# Antibody mutations against a sigma-70 region 4 protein

The target is an RNA polymerase sigma-70 region 4 domain-containing protein from Bacillaceae.

Target sequence: MYDKEAKIRRYSTRYHSLGTSLGVRRLLRDYHTLKERRYDGDYVACDVLTDLEMAISLACLTTRQRQTLALIYIKDLTQKTAAEQLGLRQDTISRHEKAAIQKVAAVYQYWTEIGEGY

Starting antibody Fv, with each chain numbered sequentially: VH: QVQLVQSGAEVKKPGASVKVSCKASGYNFTFFSYNWVRQAPRQGLEWMGMINLVIDVIRYAQKFKDRVTMTRDTSTSTVYMELSSLRSEDTAVYYCARAFFESKKKKYTMYWGQGTLVTVSS VL: DIVMTQTPLSLSVTPGQPASISCRSSESLYDEFDGNLLYWYLHKPGQPPQLLIYLASKRASGVPDRFSGSGSGTDFTLKISRVEAEDVGVYYCMQAFDDPYTFGGGTKVEIK

In silico complex, binder last:
């Protein structure tokens, strides 16, 4: 028997403070697990991912910032390997990741400030 | 409940500048991204750039980069698009638009201003 | 710049019948996080444009369910299951994958 409220409580405990870079990094590190749960019909995982994907869209990331996040968090590459694939220095990749995560966190902070449940 | 009200039509000579305003009513002016889109007579829509007040970012289409400036005035809840060195091909209706996503309801909403006709003629 | 090609250039539709509009991009619009960064707008006479579909397949707030979007990569379709008189106007696809965002040339929909 599915208990949606128990699942909501568990996800809320793990994914608080999404208005911070640390919170966004935690969520991104769990991206694959959340996608597997969504595929398996976990509606709370679906809601969490929908918001993350919309936050990324609203963050107005550059193409390089989107590529950097995908290589690190979807393809599970190190910053070094991601830099090699894009023909960039590792410190450039580190700056892209940091900037991208800060922009995403700003969207969650904004959602908190207008009362969207964060 | 949200309205975007743009400034009135303008007639300009080639080489002049125009500054179009877009005043937001309703809530939380600084929590939105504002896009500028234009349409020349008998032509399609063309994106000019955007000012994102959530993350404090401005992006200009490369075509306009040297001639366009997007600014804001928080005290009047207004964003501006200024286009300089006007040419006859800049004759168009200029629209501002903003998007919002309601996380609780998972709803994506877009609001448009009424449009501002700018005519550039000798 | 990513080129967006719409077909047909115009449609004349009997009320109540379906309509289908195609949009093809010169590059893939697929993003690993958001999927396809493709949007559909309707520009009705005397009104500003309005958003119908975002992220290729999702209906914007207030848009009737007779509108649906589909497709991926470079090929996208907007379908109207039953065209109504209020659906008259010019339909545009737009990509937001890369700067500058670009629109298709438009498809004019008219009632027979």
């Amino acid at each position: 028997m599915y208990d949606k409220e128990a699942k909501i409580r568990r996800y809320s405990t793990r994914y608080h403070s999404l208005g911070t870079s640390l919170g966004v990094r935690r969520l991104l590190r769990d991206y694959h697990t959340l996608k597997e749960r969504r595929y398996d019909g976990d509606y709370v995982a679906c809601d969490v991912l929908t918001d993350l994907e919309m936050a990324i869209s609203l963050a107005c990331l550059t193409t390089r910032q989107r590529q950097t996040l995908a290589l690190i968090y979807i393809k599970d590459l190190t910053q070094k390997t991601a830099a090699e694939q894009l023909g960039l220095r590792q410190d450039t990749i580190s700056r892209h990741e940091k900037a991208a995560i800060q922009k995403v966190a700003a969207v969650y902070q904004y959602w908190t400030e207008i009362g969207e449940g964060y | 409940q949200v309205q975007l009200v743009q400034s009135g039509a303008e007639v300009k000579k080639p080489g002049a500048s125009v500054k179009v305003s877009c005043k937001a009513s309703g809530y939380n002016f600084t929590f939105f991204s504002y896009n500028w889109v234009r349409q020349a007579p008998r032509q399609g829509l063309e994106w000019m750039g955007m000012i994102n007040l959530v993350i404090d970012v401005i992006r200009y289409a490369q075509k306009f980069k040297d001639r366009v400036t997007m600014t804001r005035d928080t005290s009047t809840s207004t964003v501006y698009m200024e286009l300089s060195s006007l040419r006859s091909e800049d004759t168009a209706v200029y629209y501002c638009a903003r998007a919002f996503f309601e996380s609780k309801k998972k709803k994506y909403t877009m609001y448009w201003g009424q449009g501002t006709l700018v005519t550039v003629s000798s | 710049d990513i080129v967006m090609t719409q077909t047909p250039l115009s449609l004349s539709v009997t009320p109540g019948q379906p309509a289908s509009i195609s949009c093809r991009s010169s590059e893939s619009l697929y993003d690993e996080f958001d999927g396809n960064l493709l949007y559909w707008y309707l520009h009705k006479p005397g009104q500003p444009p309005q958003l119908l579909i975002y992220l290729a397949s999702k209906r914007a707030s207030g848009v009737p369910d007779r509108f649906s979007g589909s497709g991926s990569g470079t090929d996208f379709t907007l379908k109207i299951s039953r065209v109504e008189a209020e659906d008259v106007g010019v339909y545009y696809c737009m990509q937001a994958f890369d700067d500058p965002y670009t629109f298709g040339g438009g498809t004019k929909v008219e009632i027979k």

However plausible they look, the structures and binding effects here are computed, not measured.

## Trial 1

Q: What does heavy-chain I55T + S103Y do to the starting design?

A: The modelled interaction gets stronger. In CDR-H3, Y103 keeps serine's hydrogen bond to target D51, adds packing against D51, W111 and G117, and bonds to the G117 backbone. In CDR-H2, T55 still touches target K103 but leaves A59. The tyrosine's reach may outweigh the lost backbone hydrogen bonds to target G115 and E116, though neither mutation is tested alone. Both carry forward as the running best.

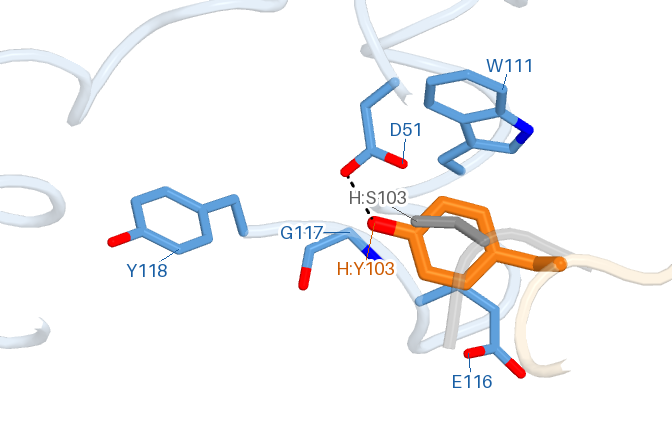
Heavy-chain S103Y, with the old side chain gray, the new one orange, and target residues including D51, W111 and G117 blue. Dashes in these pictures mark polar contacts in a single prediction; the text goes by what most predictions agree on, which may be fewer bonds.

## Trial 2

Q: How does heavy-chain F101T + Y108F fare?

A: Computed binding goes down sharply, and the pair is dropped. In the running best, both CDR-H3 rings lie against target M54 and L58, and F101 also reaches W111. Threonine is probably too small to cover this hydrophobic surface, but the variant cannot be placed reliably, and losing the tyrosine hydroxyl may also matter.

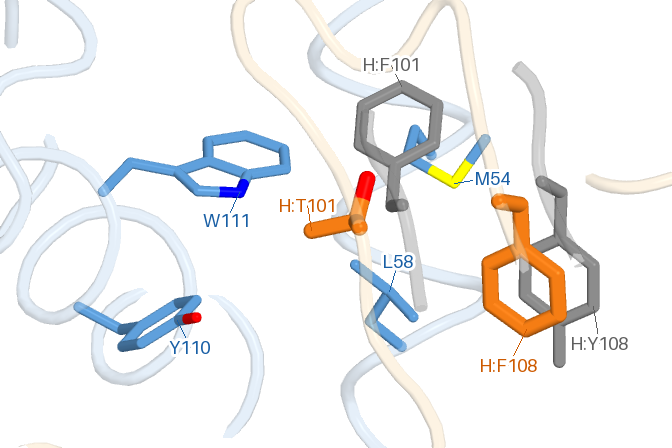
Heavy-chain F101T + Y108F beside target M54, L58, Y110 and W111.

## Trial 3

Q: What happens with light-chain E32I?

A: It is computed to be strongly unfavorable, so E32 stays. This CDR-L1 glutamate rests against target A70 and I74 and forms a salt bridge with K75. Isoleucine retains only the I74 contact, which suggests that a hydrophobic side chain cannot make up for the charge pair.

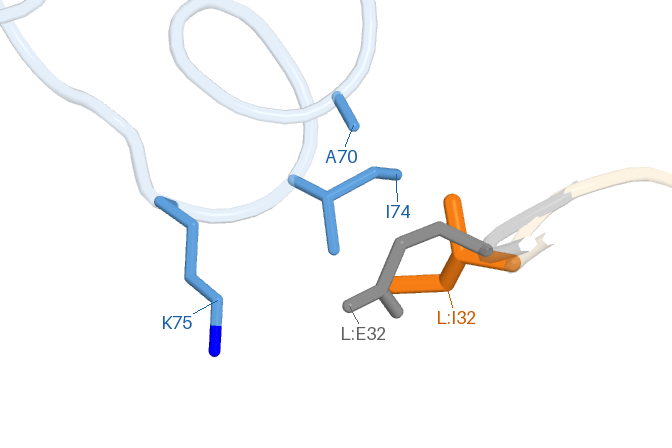
Light-chain E32I with target A70, I74 and K75.

## Trial 4

Q: What is the effect of light-chain F33A?

A: The modelled interaction gets much weaker, and the running best stands. F33 in CDR-L1 nestles among target L28, Y31, I56, L69, A70 and I74, all in helices. No dependable structure emerges for the variant, but alanine's methyl group would presumably leave this hydrophobic pocket mostly empty.

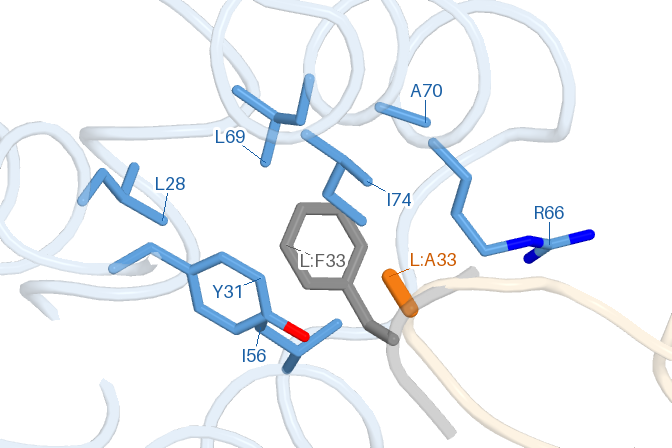
Light-chain F33A among target residues including L28, Y31, I56, L69 and I74.

## Trial 5

Q: How does heavy-chain S33R compare with the running best?

A: It is far inferior by the score and is discarded. The small CDR-H1 serine only grazes target C60. There may be no room for a long, charged arginine, although the variant's binding geometry is too uncertain to confirm a clash.

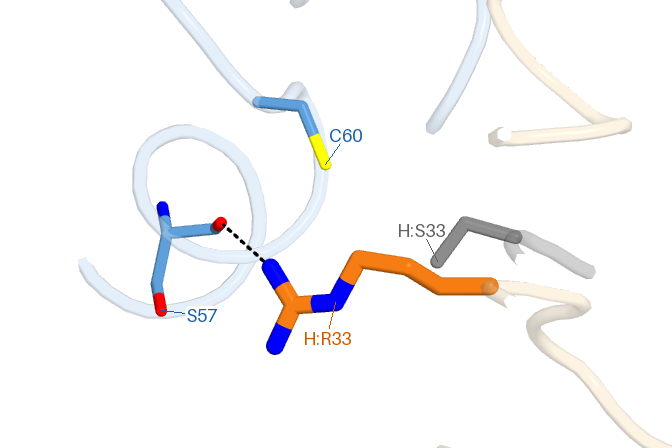
Heavy-chain S33R near target S57 and C60.

## Trial 6

Q: What comes of light-chain Y39H + D98G?

A: Computed binding goes down, so neither is kept. D98 in CDR-L3 hydrogen-bonds to target T63, which glycine hardly reaches. Y39 in CDR-L1 brushes target S57, while histidine makes no consistent contact. The missing hydrogen bond is a plausible cause, but the pairing leaves each mutation's share unknown.

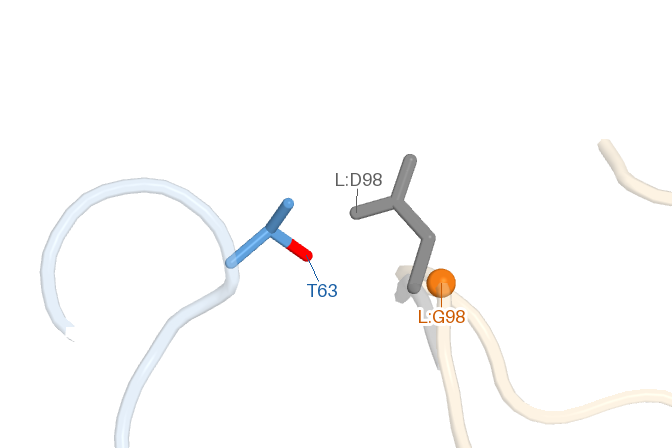
Light-chain D98G next to target T63.

## Trial 7

Q: How does the design respond to light-chain F33I + D34R?

A: The pair is computed to be highly unfavorable and is set aside. Beforehand, F33 fills the hydrophobic pocket and D34 hydrogen-bonds to the backbone of target S57. Isoleucine's branching may fit the pocket poorly, or arginine may crowd the adjacent surface. Without a trustworthy model of this complex, both remain guesses.

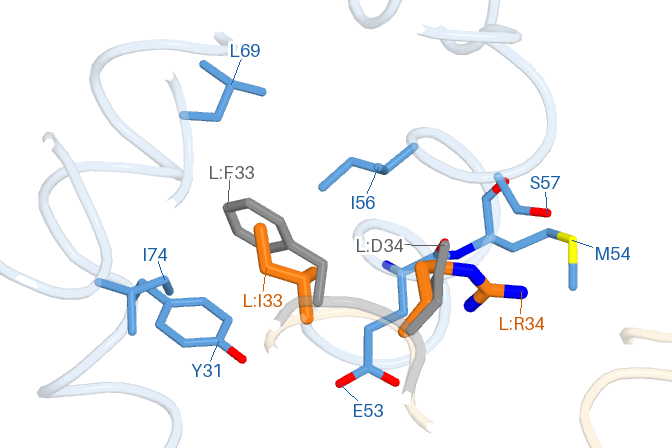
Light-chain F33I + D34R with target residues including Y31, I56, S57 and L69.

## Trial 8

Q: What does heavy-chain Y108K change?

A: The modelled interaction gets weaker, so Y108 remains. The tyrosine lies against target M54 and L58, whereas lysine merely skims S57 and L58. A flexible, charged side chain seems a poor substitute for a ring on this nonpolar helix face.

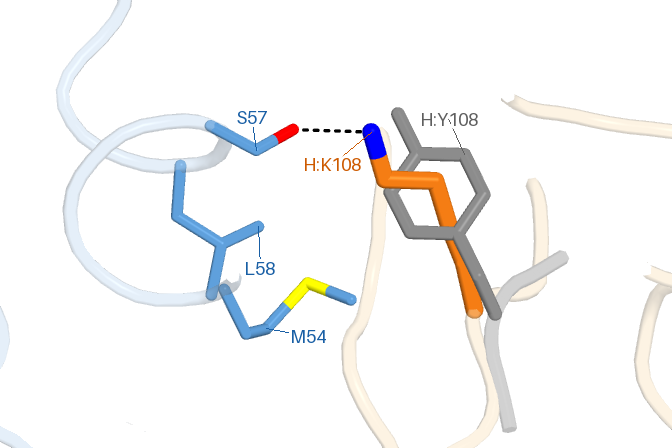
Heavy-chain Y108K beside target M54, S57 and L58.

## Trial 9

Q: Where does heavy-chain F31R rank?

A: By the score, it is inferior to the running best, which keeps F31. This CDR-H1 ring touches target Y110 and E113. Arginine holds on to Y110 and gains a salt bridge with E113, while heavy-chain Y103 loses its packing against target G117. These contacts do not clearly explain the decline.

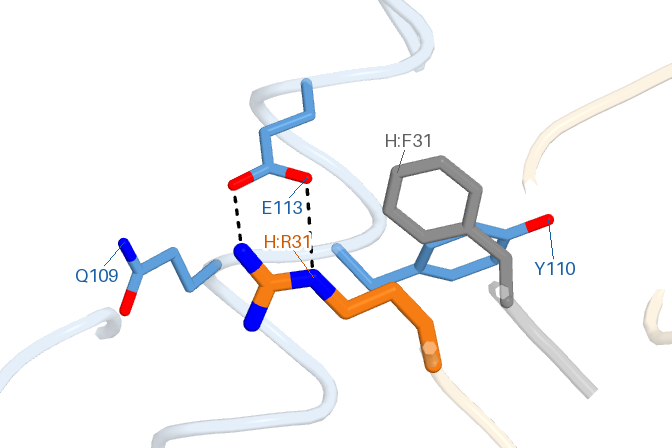
Heavy-chain F31R with target Q109, Y110 and E113.

## Trial 10

Q: What follows from heavy-chain R59F?

A: Computed binding goes down steeply, and R59 is retained. The CDR-H2 arginine hydrogen-bonds to the backbone of target C60, in a loop. A phenylalanine side chain cannot make that bond, which may contribute, though the variant gives no reliable bound structure to inspect.

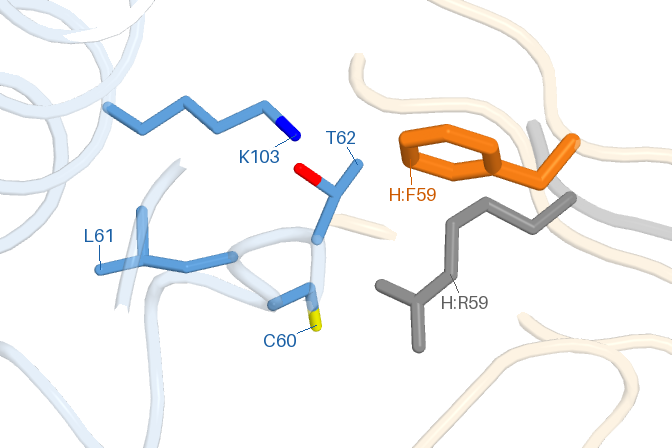
Heavy-chain R59F near target C60, L61, T62 and K103.

## Trial 11

Q: How does heavy-chain Y103R turn out?

A: It is computed to be favorable and joins the running best. Like tyrosine, arginine lies against target D51, W111 and E116 and bonds to the G117 backbone. It adds a salt bridge with D51, contact with Y118 and backbone hydrogen bonding with E116. Heavy-chain K104 also regains its bonds to target G115 and E116. A long, positive hydrogen-bond donor appears well matched to this acidic site.

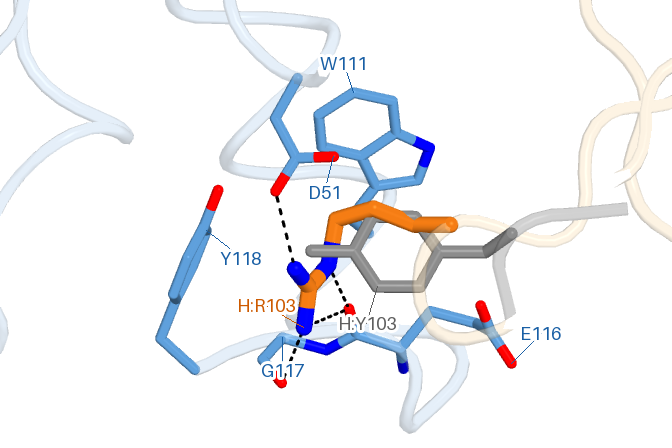
Heavy-chain Y103R among target D51, W111, E116, G117 and Y118.

## Trial 12

Q: What is the result of light-chain D34I?

A: Computed binding goes up, and I34 carries forward. Aspartate touches target S57 and hydrogen-bonds to its backbone. Isoleucine gives up that bond but sits against both I56 and S57. It probably extends the hydrophobic contact around light-chain F33 and avoids the cost of partly burying a charge.

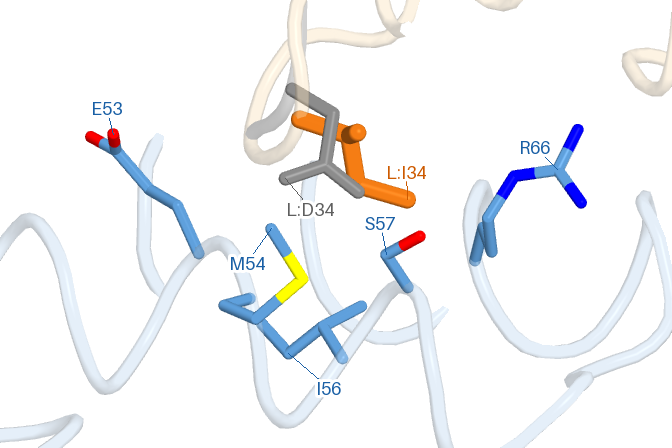
Light-chain D34I with target E53, M54, I56, S57 and R66.

## Trial 13

Q: How does light-chain F33L fare?

A: The modelled interaction is about as strong as before, and the running best keeps F33. Leucine still meets target I56, L69 and I74 but no longer L28, Y31 or A70. Set beside the alanine result, this suggests that the pocket needs hydrophobic bulk, though not necessarily an aromatic ring.

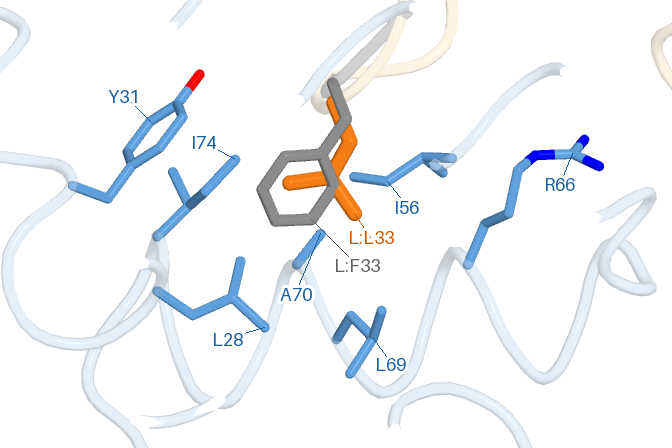
Light-chain F33L among target residues including L28, Y31, I56, L69 and I74.

## Trial 14

Q: What happens with heavy-chain N52I + V54I?

A: Computed binding stays roughly level, so neither CDR-H2 mutation is adopted. Position 52 trades a hydrogen bond to the backbone of target L58 for packing against C60. Position 54 keeps target A106 but loses Y110. Gains and losses may cancel, although the separate effects are unknown.

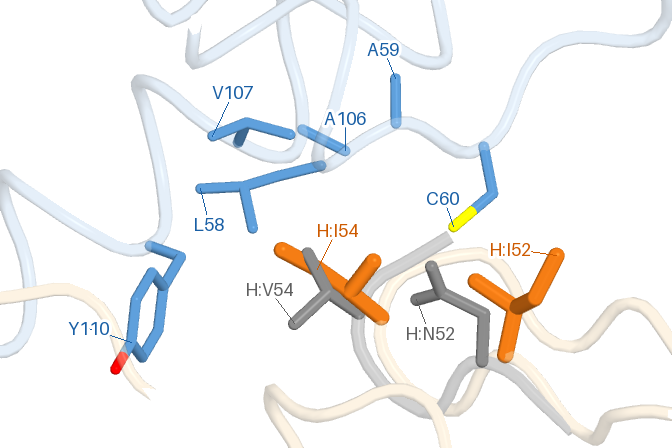
Heavy-chain N52I + V54I beside target residues including L58, C60, A106 and Y110.

## Trial 15

Q: What does heavy-chain F100R + light-chain D31N do?

A: The modelled interaction gets weaker, and both are left behind. Light-chain D31 forms a salt bridge with target R66, which neutral asparagine scarcely touches, and the bridge from light-chain E32 to target K75 also disappears. Heavy-chain F100 only brushes target Y110, and arginine finds no steady partner. Lost charge pairing may be responsible, but neither mutation is isolated.

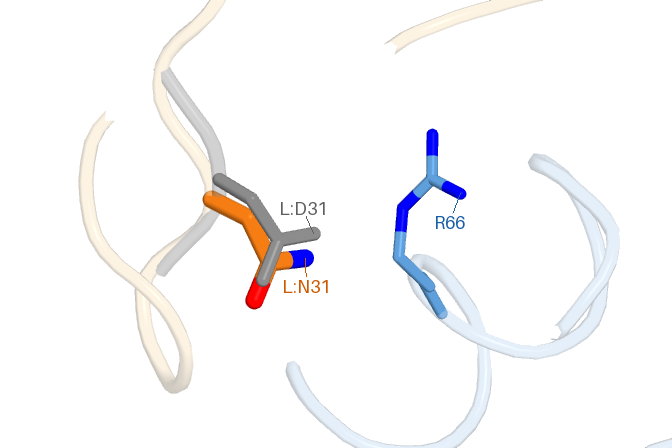
Light-chain D31N next to target R66.

## Trial 16

Q: How does heavy-chain R103I + light-chain L37Y compare?

A: The pair is inferior by the score and is not kept. Heavy-chain I103 preserves packing against target D51, W111, E116 and Y118, but loses arginine's salt bridge and hydrogen bonds. Light-chain Y37 makes fuller contact with target R66 than leucine does. The polar losses plausibly dominate, though the tyrosine could carry its own cost.

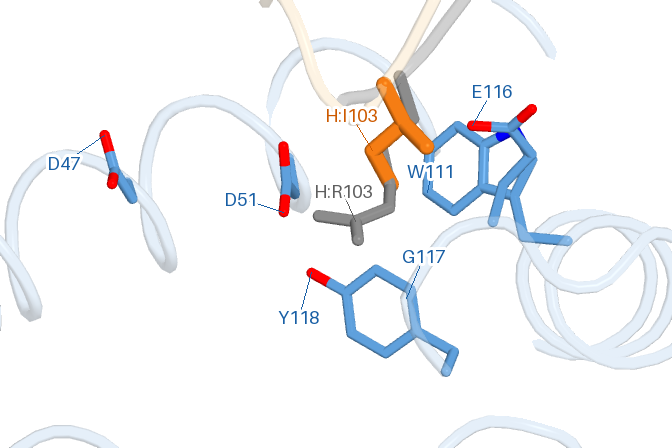
Heavy-chain R103I with target residues including D51, W111, E116 and Y118.

## The overall best

The best design carries heavy-chain I55T + S103R and light-chain D34I. It is far superior to the start by the score, and its interface is predicted with confidence.

Final sequence: VH: QVQLVQSGAEVKKPGASVKVSCKASGYNFTFFSYNWVRQAPRQGLEWMGMINLVTDVIRYAQKFKDRVTMTRDTSTSTVYMELSSLRSEDTAVYYCARAFFERKKKKYTMYWGQGTLVTVSS VL: DIVMTQTPLSLSVTPGQPASISCRSSESLYDEFIGNLLYWYLHKPGQPPQLLIYLASKRASGVPDRFSGSGSGTDFTLKISRVEAEDVGVYYCMQAFDDPYTFGGGTKVEIK

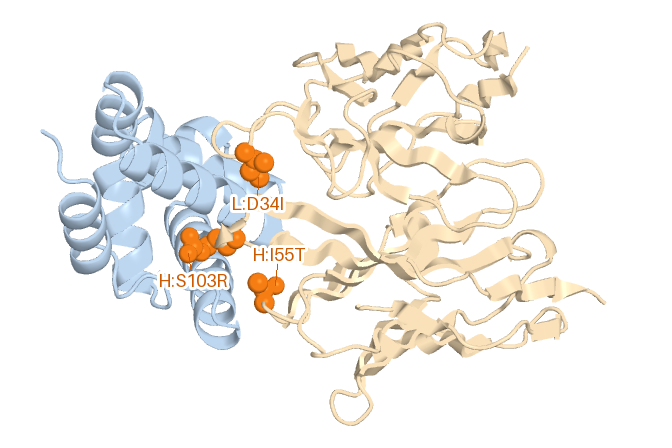
The whole final complex, with the target pale blue, the binder pale orange, and the side chains that differ from the start as orange spheres.

## What this target wants

The predictions favor hydrophobic cover on the target's helices. That means phenylalanine or leucine at light-chain 33 for the pocket around target I56, L69 and I74, with isoleucine beside it at light-chain 34. The rings of heavy-chain F101 and Y108 cover the surface around target M54.

They also favor matched charges: arginine at heavy-chain 103 for target D51, glutamate at light-chain 32 for target K75, and probably aspartate at light-chain 31 for target R66. Hydrogen bonds to the target's C60 to T63 loop, from heavy-chain R59 and perhaps light-chain D98, appear worth keeping.

The predictions argue against emptying the pocket, breaking those charge pairs, placing arginine at heavy-chain 33, or exchanging the rings at heavy-chain 31 and 108 for positive side chains, even where a new salt bridge forms.